Biochemist: Which surface of the target, a DUF1934 domain-containing protein from Bacillaceae, does this nanobody cover?

Target: MAQPLKKSVHVRLKSTICHPNVEKETFDIETTGELTLKGNQSYLVYEEVQDEKIVRTTVKLGGKSALILRSGGVKMRLPFESGELQTGSYDTDYGTLMITTNTTHLHFEDGYFHVEYELLINDEVAGTYTLELIYTEAD

Starting nanobody: QLQLVESGGGLVQAGGSLRLSCTASGSSIAMGWFRQGPGKEREFVAVIWTRSGRTYYVDSVKGRFTISRDNAKNTLYLQMNSLKSEDTAVYYCAALGRAYPLRDYWGKGTRVTVSS

Here is the predicted structure of the unmutated complex.
């Protein structure tokens, strides 16, 4: 029996996209969030402001898989499982787009998550990504 | 941040033509045009997928409007022919960015007025 543990954490997320015809682009954010430990699952939640709207990001880590869920000012579901194509979604003014991830590397441990993947959106290649997430107790 | 700047709007007589342009500061998965007429909700007009070049149009503009992209200039175009008064609107360029955390980007719009 394990009760959920909630902790305030410092969060650093860095994502890099590699595209053959353009220079690398990097997204890098530092913020604070909440980590919930429940059984074999870790849930990291943080908020950010995007286009004057609050976006809540939830990262679920456990087993052989991970999920990034973004809601509020955006709605996106970005799933990962090493060796398996995964299908997610991204709501846009063009409609709800199907996202497919082809995950080539996935690793997480206490305070650290690392994923490498190819992303397709409606069967169009968007790019190849590295995403790294570091979270440490804030108190 | 992906920035989008539209140009080419103006006043034109019914039956006439205009060409809208939108210059993007970076790469995107798709680019498109939306429009908002007086007292109306913003509506989809056309989209082009950057890699495949596949295009889609709203039915009301098919055969009259052509969306295209100049990859070298990173510029999106909308050729509008056989314009009608109902095409009067502010036209917005939009793009779907490639970088995480994936998001839509919008220009400030360019006004098209079609007179009879």
């Amino acid at each position: 029996m394990a009760q959920p543990l909630k902790k305030s954490v410092h969060v650093r997320l860095k994502s890099t996209i590699c595209h053959p015809n353009v220079e690398k682009e990097t997204f890098d954010i530092e913020t604070t969030g909440e980590l919930t430990l429940k059984g074999n699952q870790s849930y990291l939640v943080y908020e950010e402001v995007q286009d004057e709207k609050i976006v809540r990001t939830t990262v679920k880590l456990g087993g052989k898989s991970a999920l990034i869920l973004r809601s509020g000012g955006v709605k996106m579901r970005l799933p990962f499982e090493s060796g398996e194509l995964q299908t997610g979604s991204y709501d846009t003014d063009y409609g709800t787009l199907m996202i497919t991830t082809n995950t080539t590397h996935l690793h997480f441990e206490d305070g650290y998550f690392h994923v490498e993947y190819e992303l397709l959106i409606n069967d169009e290649v968007a790019g190849t990504y590295t995403l790294e997430l570091i979270y440490t107790e804030a108190d | 941040q992906l920035q989008l700047v539209e140009s080419g709007g103006g006043l034109v007589q019914a039956g006439g033509s205009l060409r809208l342009s939108c210059t993007a500061s970076g790469s995107s998965i798709a680019m498109g045009w939306f429009r908002q007429g007086p007292g109306k909700e913003r509506e989809f007009v056309a989209v082009i997928w950057t890699r495949s070049g596949r295009t889609y149009y709203v039915d009301s503009v098919k055969g009259r409007f052509t969306i295209s992209r100049d990859n070298a200039k990173n510029t999106l175009y909308l050729q509008m022919n056989s314009l009608k008064s109902e095409d009067t609107a502010v036209y917005y360029c939009a793009a779907l960015g490639r970088a995480y955390p994936l998001r839509d980007y919008w220009g400030k719009g360019t006004r098209v007025t079609v007179s009879s």

Structural biologist: A largely hydrophobic face of beta strands, with neighbouring loops and several acidic residues. Every structure and outcome here is computed, and none is measured. Numbering runs sequentially along each chain, without an antibody scheme.

Biochemist: Call the best design so far the incumbent. Binder Tyr100 rests against target Leu13, Ser15, Phe27, Leu78 and Leu131, and binder Leu102 against target Met76, Tyr90, Leu119 and Ile121. What's the predicted outcome of Y100W+L102M?

Structural biologist: No meaningful shift, so the incumbent stays. Tryptophan keeps tyrosine's partners and adds target Arg70, while methionine loses Ile121 and a backbone hydrogen bond to Tyr90. The site seems to accept another large aromatic.

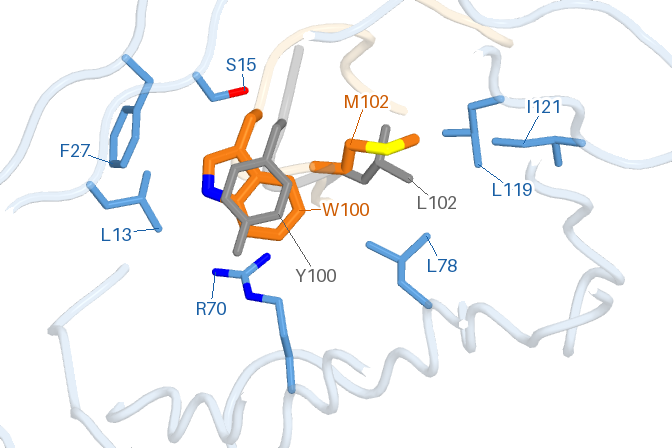
Y100W+L102M near target Phe27, Arg70 and Leu119, with old side chains gray, new ones orange and target residues blue. Here and below, any dashes link polar atoms that lie close in one sampled model; the discussion ignores those that don't recur across predictions.

Biochemist: Binder Arg98 touches target His19 and hydrogen-bonds to Val125, Ala126 and Tyr129. If we change it along with Tyr100, as R98F+Y100V, should we expect improvement?

Structural biologist: No, expect a steep decline. The nanobody cannot be placed reliably, so contacts offer no explanation.

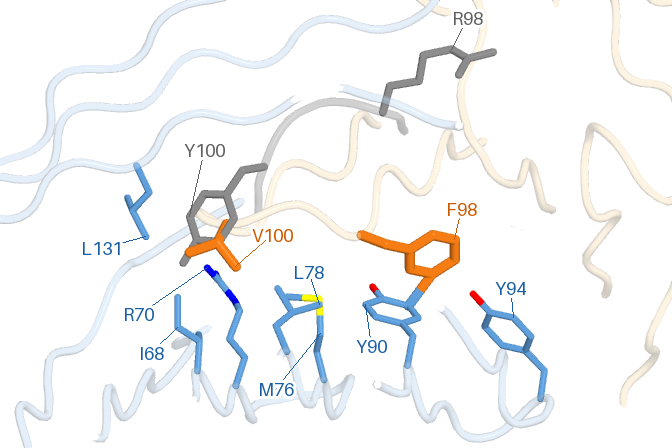
R98F+Y100V, with target Arg70, Met76, Leu78 and Tyr90.

Biochemist: R98Y+R103K also replaces binder Arg103, which touches target Gln50, pairs with Asp51 and bonds through its backbone to Tyr90. Is this version better?

Structural biologist: No, it's predicted to bind more poorly. Tyrosine meets only target Ile17, lysine keeps only the salt bridge, and binder Tyr100 loses several partners. The whole loop may sit less snugly.

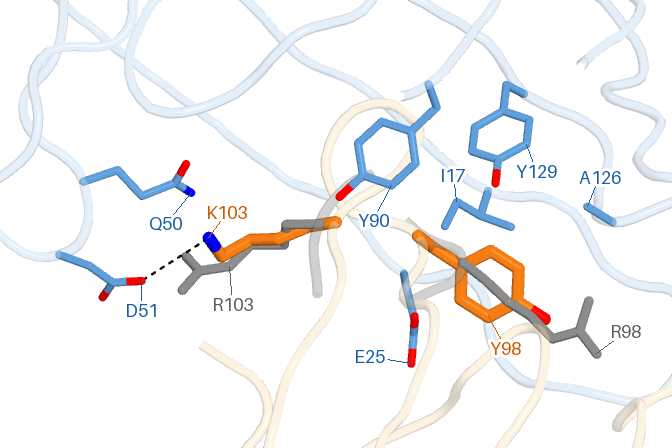
R98Y+R103K, with target Ile17, Gln50 and Asp51.

Biochemist: Binder Trp49 lies against target Leu97, Ile121, Asn122 and Glu124. Would W49K+Y100M, which also removes the ring beside target Phe27, be a step backward?

Structural biologist: Yes, predicted binding worsens greatly, and no dependable arrangement emerges. Losing two aromatic anchors is a plausible cause, though neither edit is isolated.

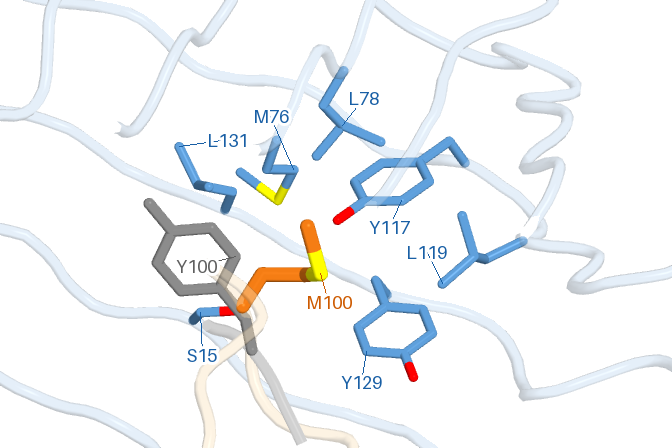
Y100M, with target Met76, Leu78 and Leu131.

Biochemist: Binder Leu96 contacts target Tyr90 and Ile121, while binder Ala99 grazes target Ile17, Glu25 and Tyr129. Does L96I+A99K raise, lower or preserve binding?

Structural biologist: It lowers predicted binding. Lysine reaches Glu25, but isoleucine only brushes the target. Despite new hydrogen bonds elsewhere, binder Phe34 and Val47 leave target Tyr94, which may account for the loss.

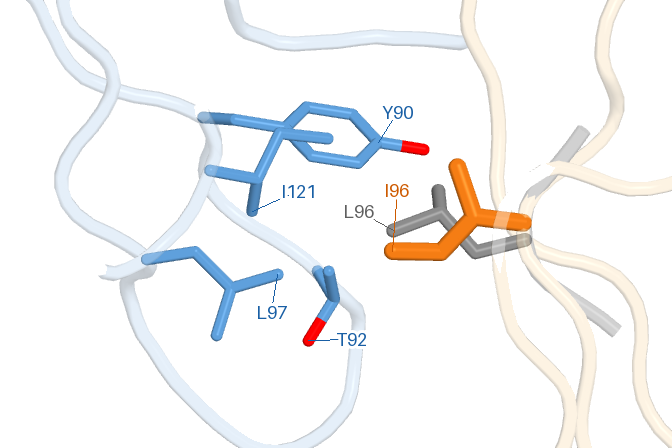
L96I, with target Tyr90, Leu97 and Ile121.

Biochemist: L96I+R98H changes that same leucine and the arginine beside target His19. Is it tighter or looser than the incumbent?

Structural biologist: Neither; modelled affinity is about level. Isoleucine again makes only glancing contact, while histidine meets target Ile17 and keeps the backbone bond to Tyr129. Arginine thus seems replaceable, and suspicion for the previous trial shifts toward A99K.

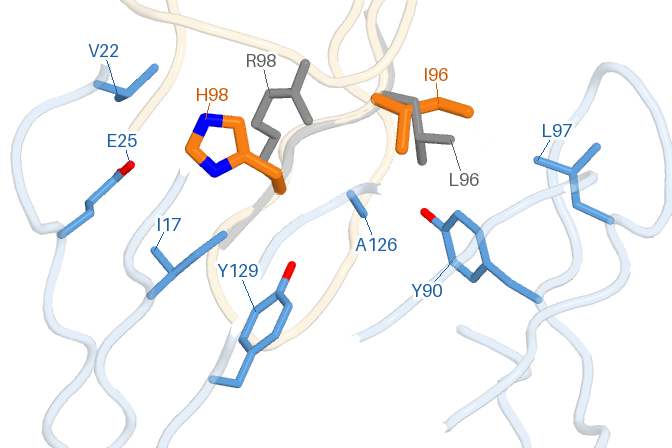
L96I+R98H, with target Ile17, Tyr90 and Tyr129.

Biochemist: Binder Asp104 bonds through its backbone to target Tyr90 but sits near the like-charged Asp93. What comes of W49F+D104T, which also shrinks the ring on target Ile121?

Structural biologist: No meaningful predicted shift, so the starting design remains the incumbent. Both new residues merely skim the target. Relief of charge repulsion might offset the lost packing.

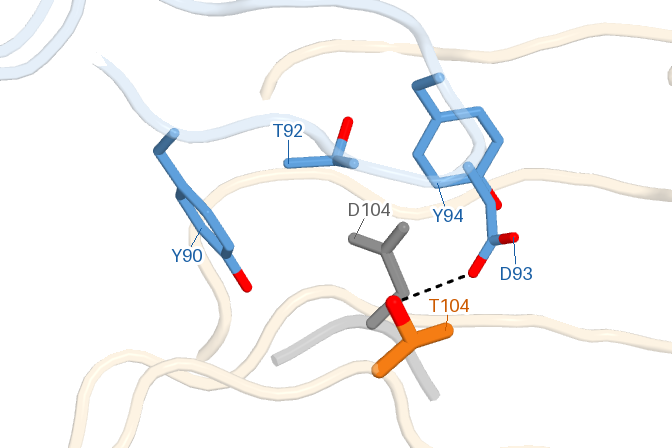
D104T, with target Tyr90, Thr92 and Asp93.

Biochemist: Binder Val47 touches target Tyr94. Should we expect a gain from V47I+D104F, which again removes the acid near target Asp93?

Structural biologist: Yes, improvement is expected, and this becomes the incumbent. Isoleucine stays on Tyr94, and phenylalanine settles against target Thr92. Trading repulsion for packing probably helps, but either edit could be responsible.

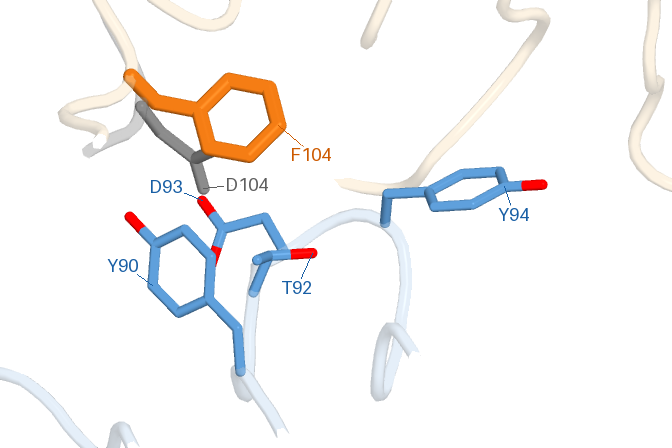
D104F, with target Thr92, Asp93 and Tyr94.

Biochemist: Binder Arg51 leans on target Val125. Is the R51E version better than the incumbent?

Structural biologist: Yes, it's predicted to be the better binder and is carried forward. Glutamate touches and hydrogen-bonds to target His19, while binder Ser27 and Arg98 gain target Val22. This edit stands alone, and its carboxylate plausibly suits histidine as a hydrogen-bond acceptor.

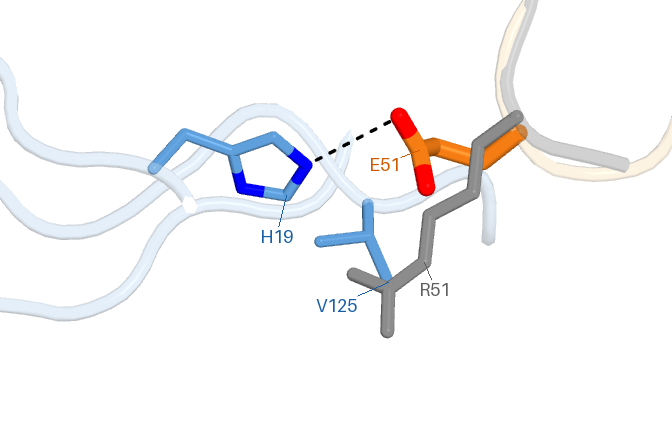
R51E, with target His19 and Val125.

Biochemist: Binder Arg98 now spans target His19 and Val22, and binder Tyr100 still fills its hydrophobic site. Would R98V+Y100I be a step backward?

Structural biologist: Yes, computed binding worsens sharply. Valine retains His19, but isoleucine abandons all of tyrosine's partners for target Tyr129, and binder Glu51 loses its hydrogen bond. A short branched chain probably cannot reach where the ring does.

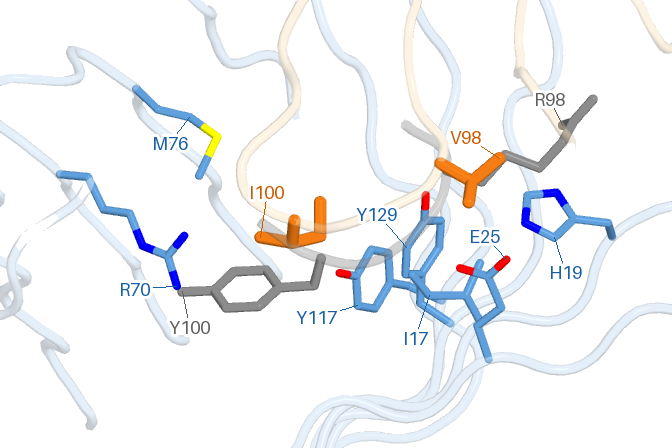
R98V+Y100I, with target Ile17, His19 and Tyr129.

Biochemist: Binder Ile47 contacts target Tyr94, and binder Trp49 covers target Ile121, Asn122 and Glu124. Does I47M+W49K raise, lower or preserve binding?

Structural biologist: It's predicted to lower it. Methionine finds no lasting partner, and lysine keeps only Glu124. Opposite charge apparently fails to repay the lost hydrophobic contact.

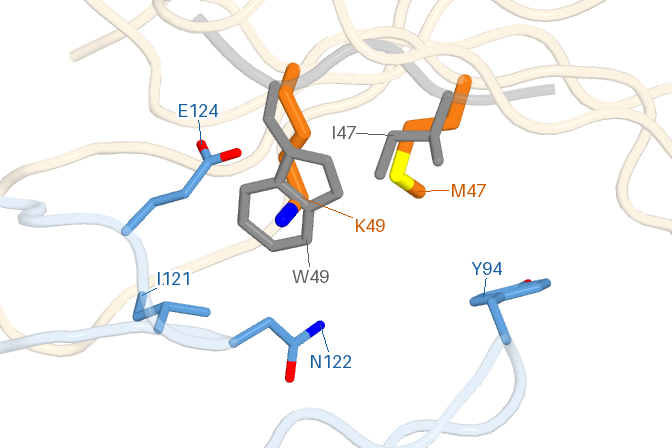
I47M+W49K, with target Tyr94, Ile121 and Glu124.

Biochemist: Binder Ala30 has no consistent contact, and binder Phe104 rests on target Thr92. Is A30L+F104V tighter or looser?

Structural biologist: Tighter, by prediction, making it the incumbent. Valine keeps Thr92, and leucine reaches target Tyr94. That tyrosine loses binder Phe44 but gains backbone hydrogen bonds from binder Gly32 and Ala94. Better enclosure of its ring is a likely reason, though the edits aren't separated.

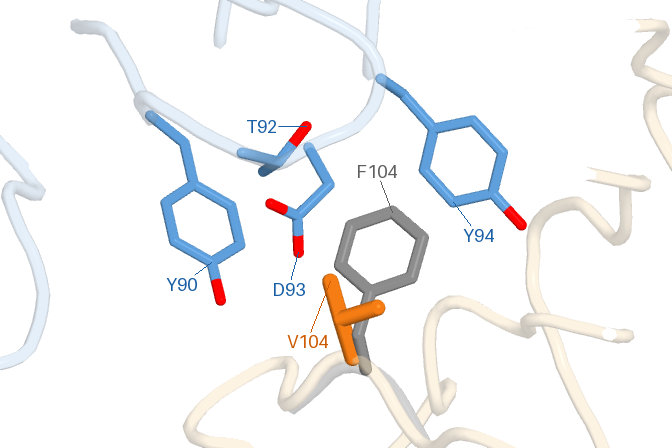
F104V, with target Thr92, Asp93 and Tyr94.

Biochemist: W49F+E51G alters the ring on target Ile121 and the glutamate bonded to target His19. Is that a better binder?

Structural biologist: No, a poorer one is predicted. Phenylalanine holds target Asn122 and Glu124 but misses Ile121, and glycine makes no stable contact. Both losses may contribute.

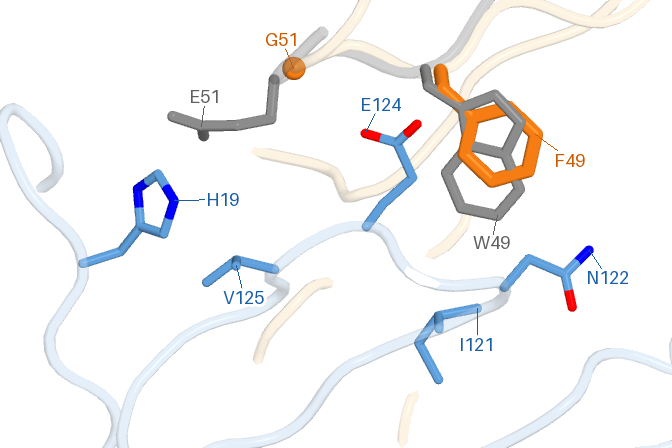
W49F+E51G, with target His19, Ile121 and Glu124.

Biochemist: Binder Ile29 touches target Ile121 and Ala126, and binder Pro101 touches target Phe27 and Arg70. Would I29V+P101L set us back?

Structural biologist: Yes, modelled binding worsens. Valine keeps both partners, but leucine loses Phe27, and binder Tyr100 slips off target Ser15 and Leu78. Proline's rigidity may position its aromatic neighbour.

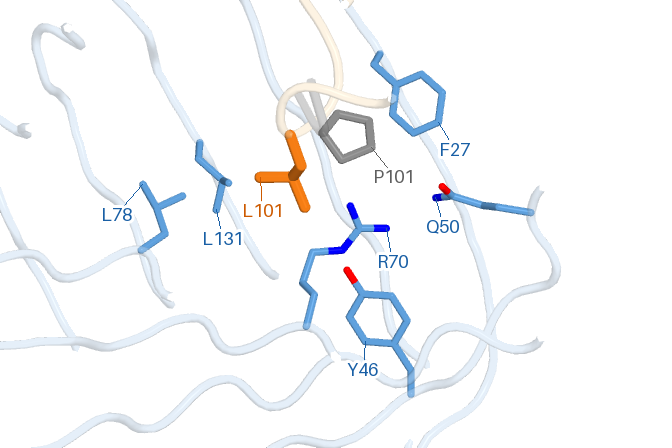
P101L, with target Phe27, Arg70 and Leu78.

Biochemist: Binder Leu30 sits on target Tyr94, and binder Leu96 on target Tyr90. Which way does L30F+L96E move binding?

Structural biologist: Down, in the prediction. Phenylalanine adds target Leu97 and glutamate hydrogen-bonds to Tyr90, so the new contacts don't explain it. Burying a charge may be costly, and binder Ile29 also loses target Ile121.

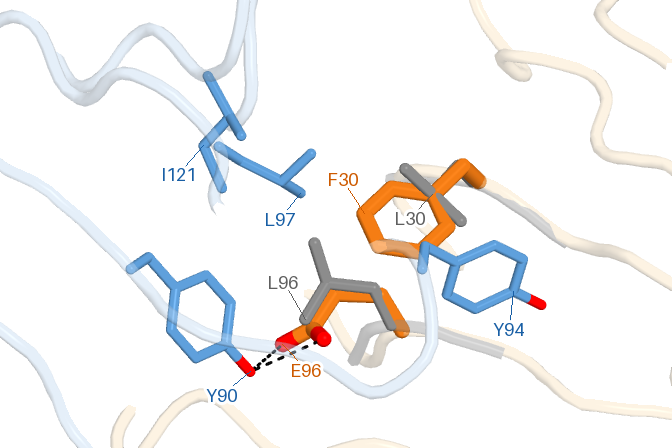
L30F+L96E, with target Tyr90, Tyr94 and Leu97.

Biochemist: Binder Ser27 touches target Val22, and binder Ile29 still meets target Ile121 and Ala126. Is S27N+I29V tighter or looser?

Structural biologist: Neither; expected affinity roughly matches the incumbent, which stays. Both replacements keep those partners. That tolerance suggests P101L causes the decline seen with I29V+P101L.

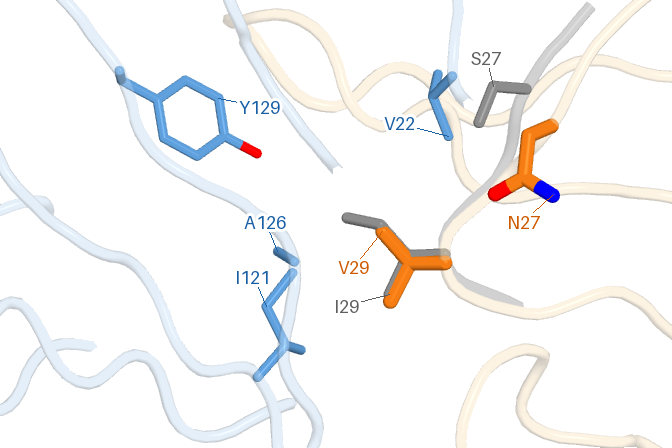
S27N+I29V, with target Val22, Ile121 and Ala126.

Biochemist: What's the outcome of W49K alone, removing the ring from target Ile121, Asn122 and Glu124?

Structural biologist: A predicted reduction. Lysine bonds to the Asn122 backbone and touches Glu124, but loses Ile121. Binder Arg54 also loses its salt bridge to Glu124, and binder Leu30 leaves target Tyr94. Tryptophan's broad face probably supports neighbouring contacts as well as its own.

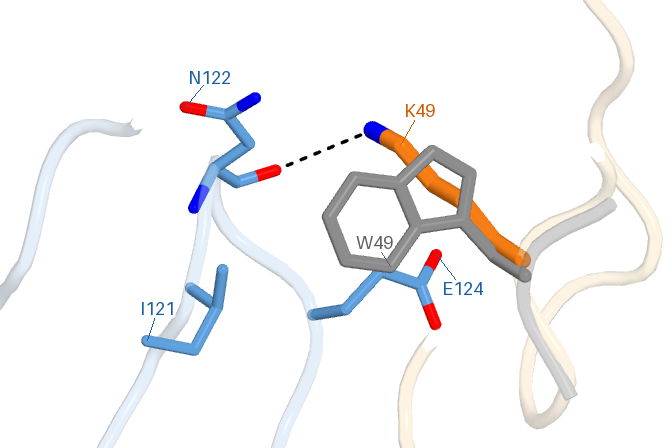
W49K, with target Ile121, Asn122 and Glu124.

Biochemist: Which design is best overall?

Structural biologist: The one carrying A30L+V47I+R51E+D104V, predicted to bind far better than the start, with a confidently modelled interface.

Its sequence: QLQLVESGGGLVQAGGSLRLSCTASGSSILMGWFRQGPGKEREFVAIIWTESGRTYYVDSVKGRFTISRDNAKNTLYLQMNSLKSEDTAVYYCAALGRAYPLRVYWGKGTRVTVSS

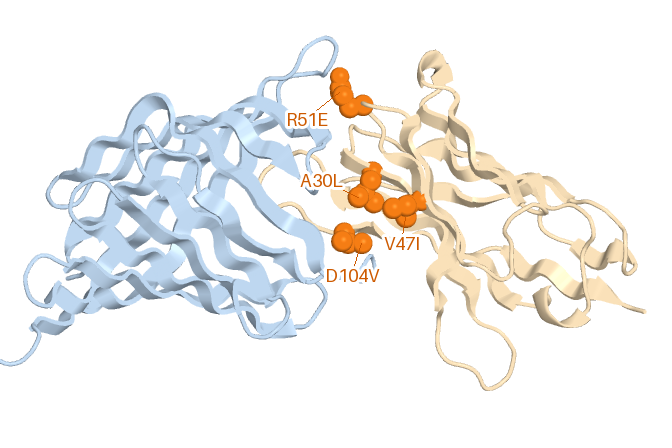
The final complex, with the target pale blue, the binder pale orange and side chains that differ from the start as orange spheres.

Biochemist: What does this target want from a binder?

Structural biologist: The predictions favor a large aromatic at binder position 100 against the hydrophobic strands, proline at 101, and tryptophan at 49 over target Ile121. They favor leucine at 30 and isoleucine at 47 around target Tyr94, glutamate at 51 for target His19, and a nonpolar residue at 104, near target Asp93. Binder Leu96, Leu102, Arg98 and Arg103 complete the interface, though histidine appears acceptable at 98, as do modest changes at 27, 29 and 102.

They disfavor lysine at 49 and, on the less direct evidence of paired edits, nonaromatic residues at 100, leucine at 101, glutamate at 96 and lysine at 99.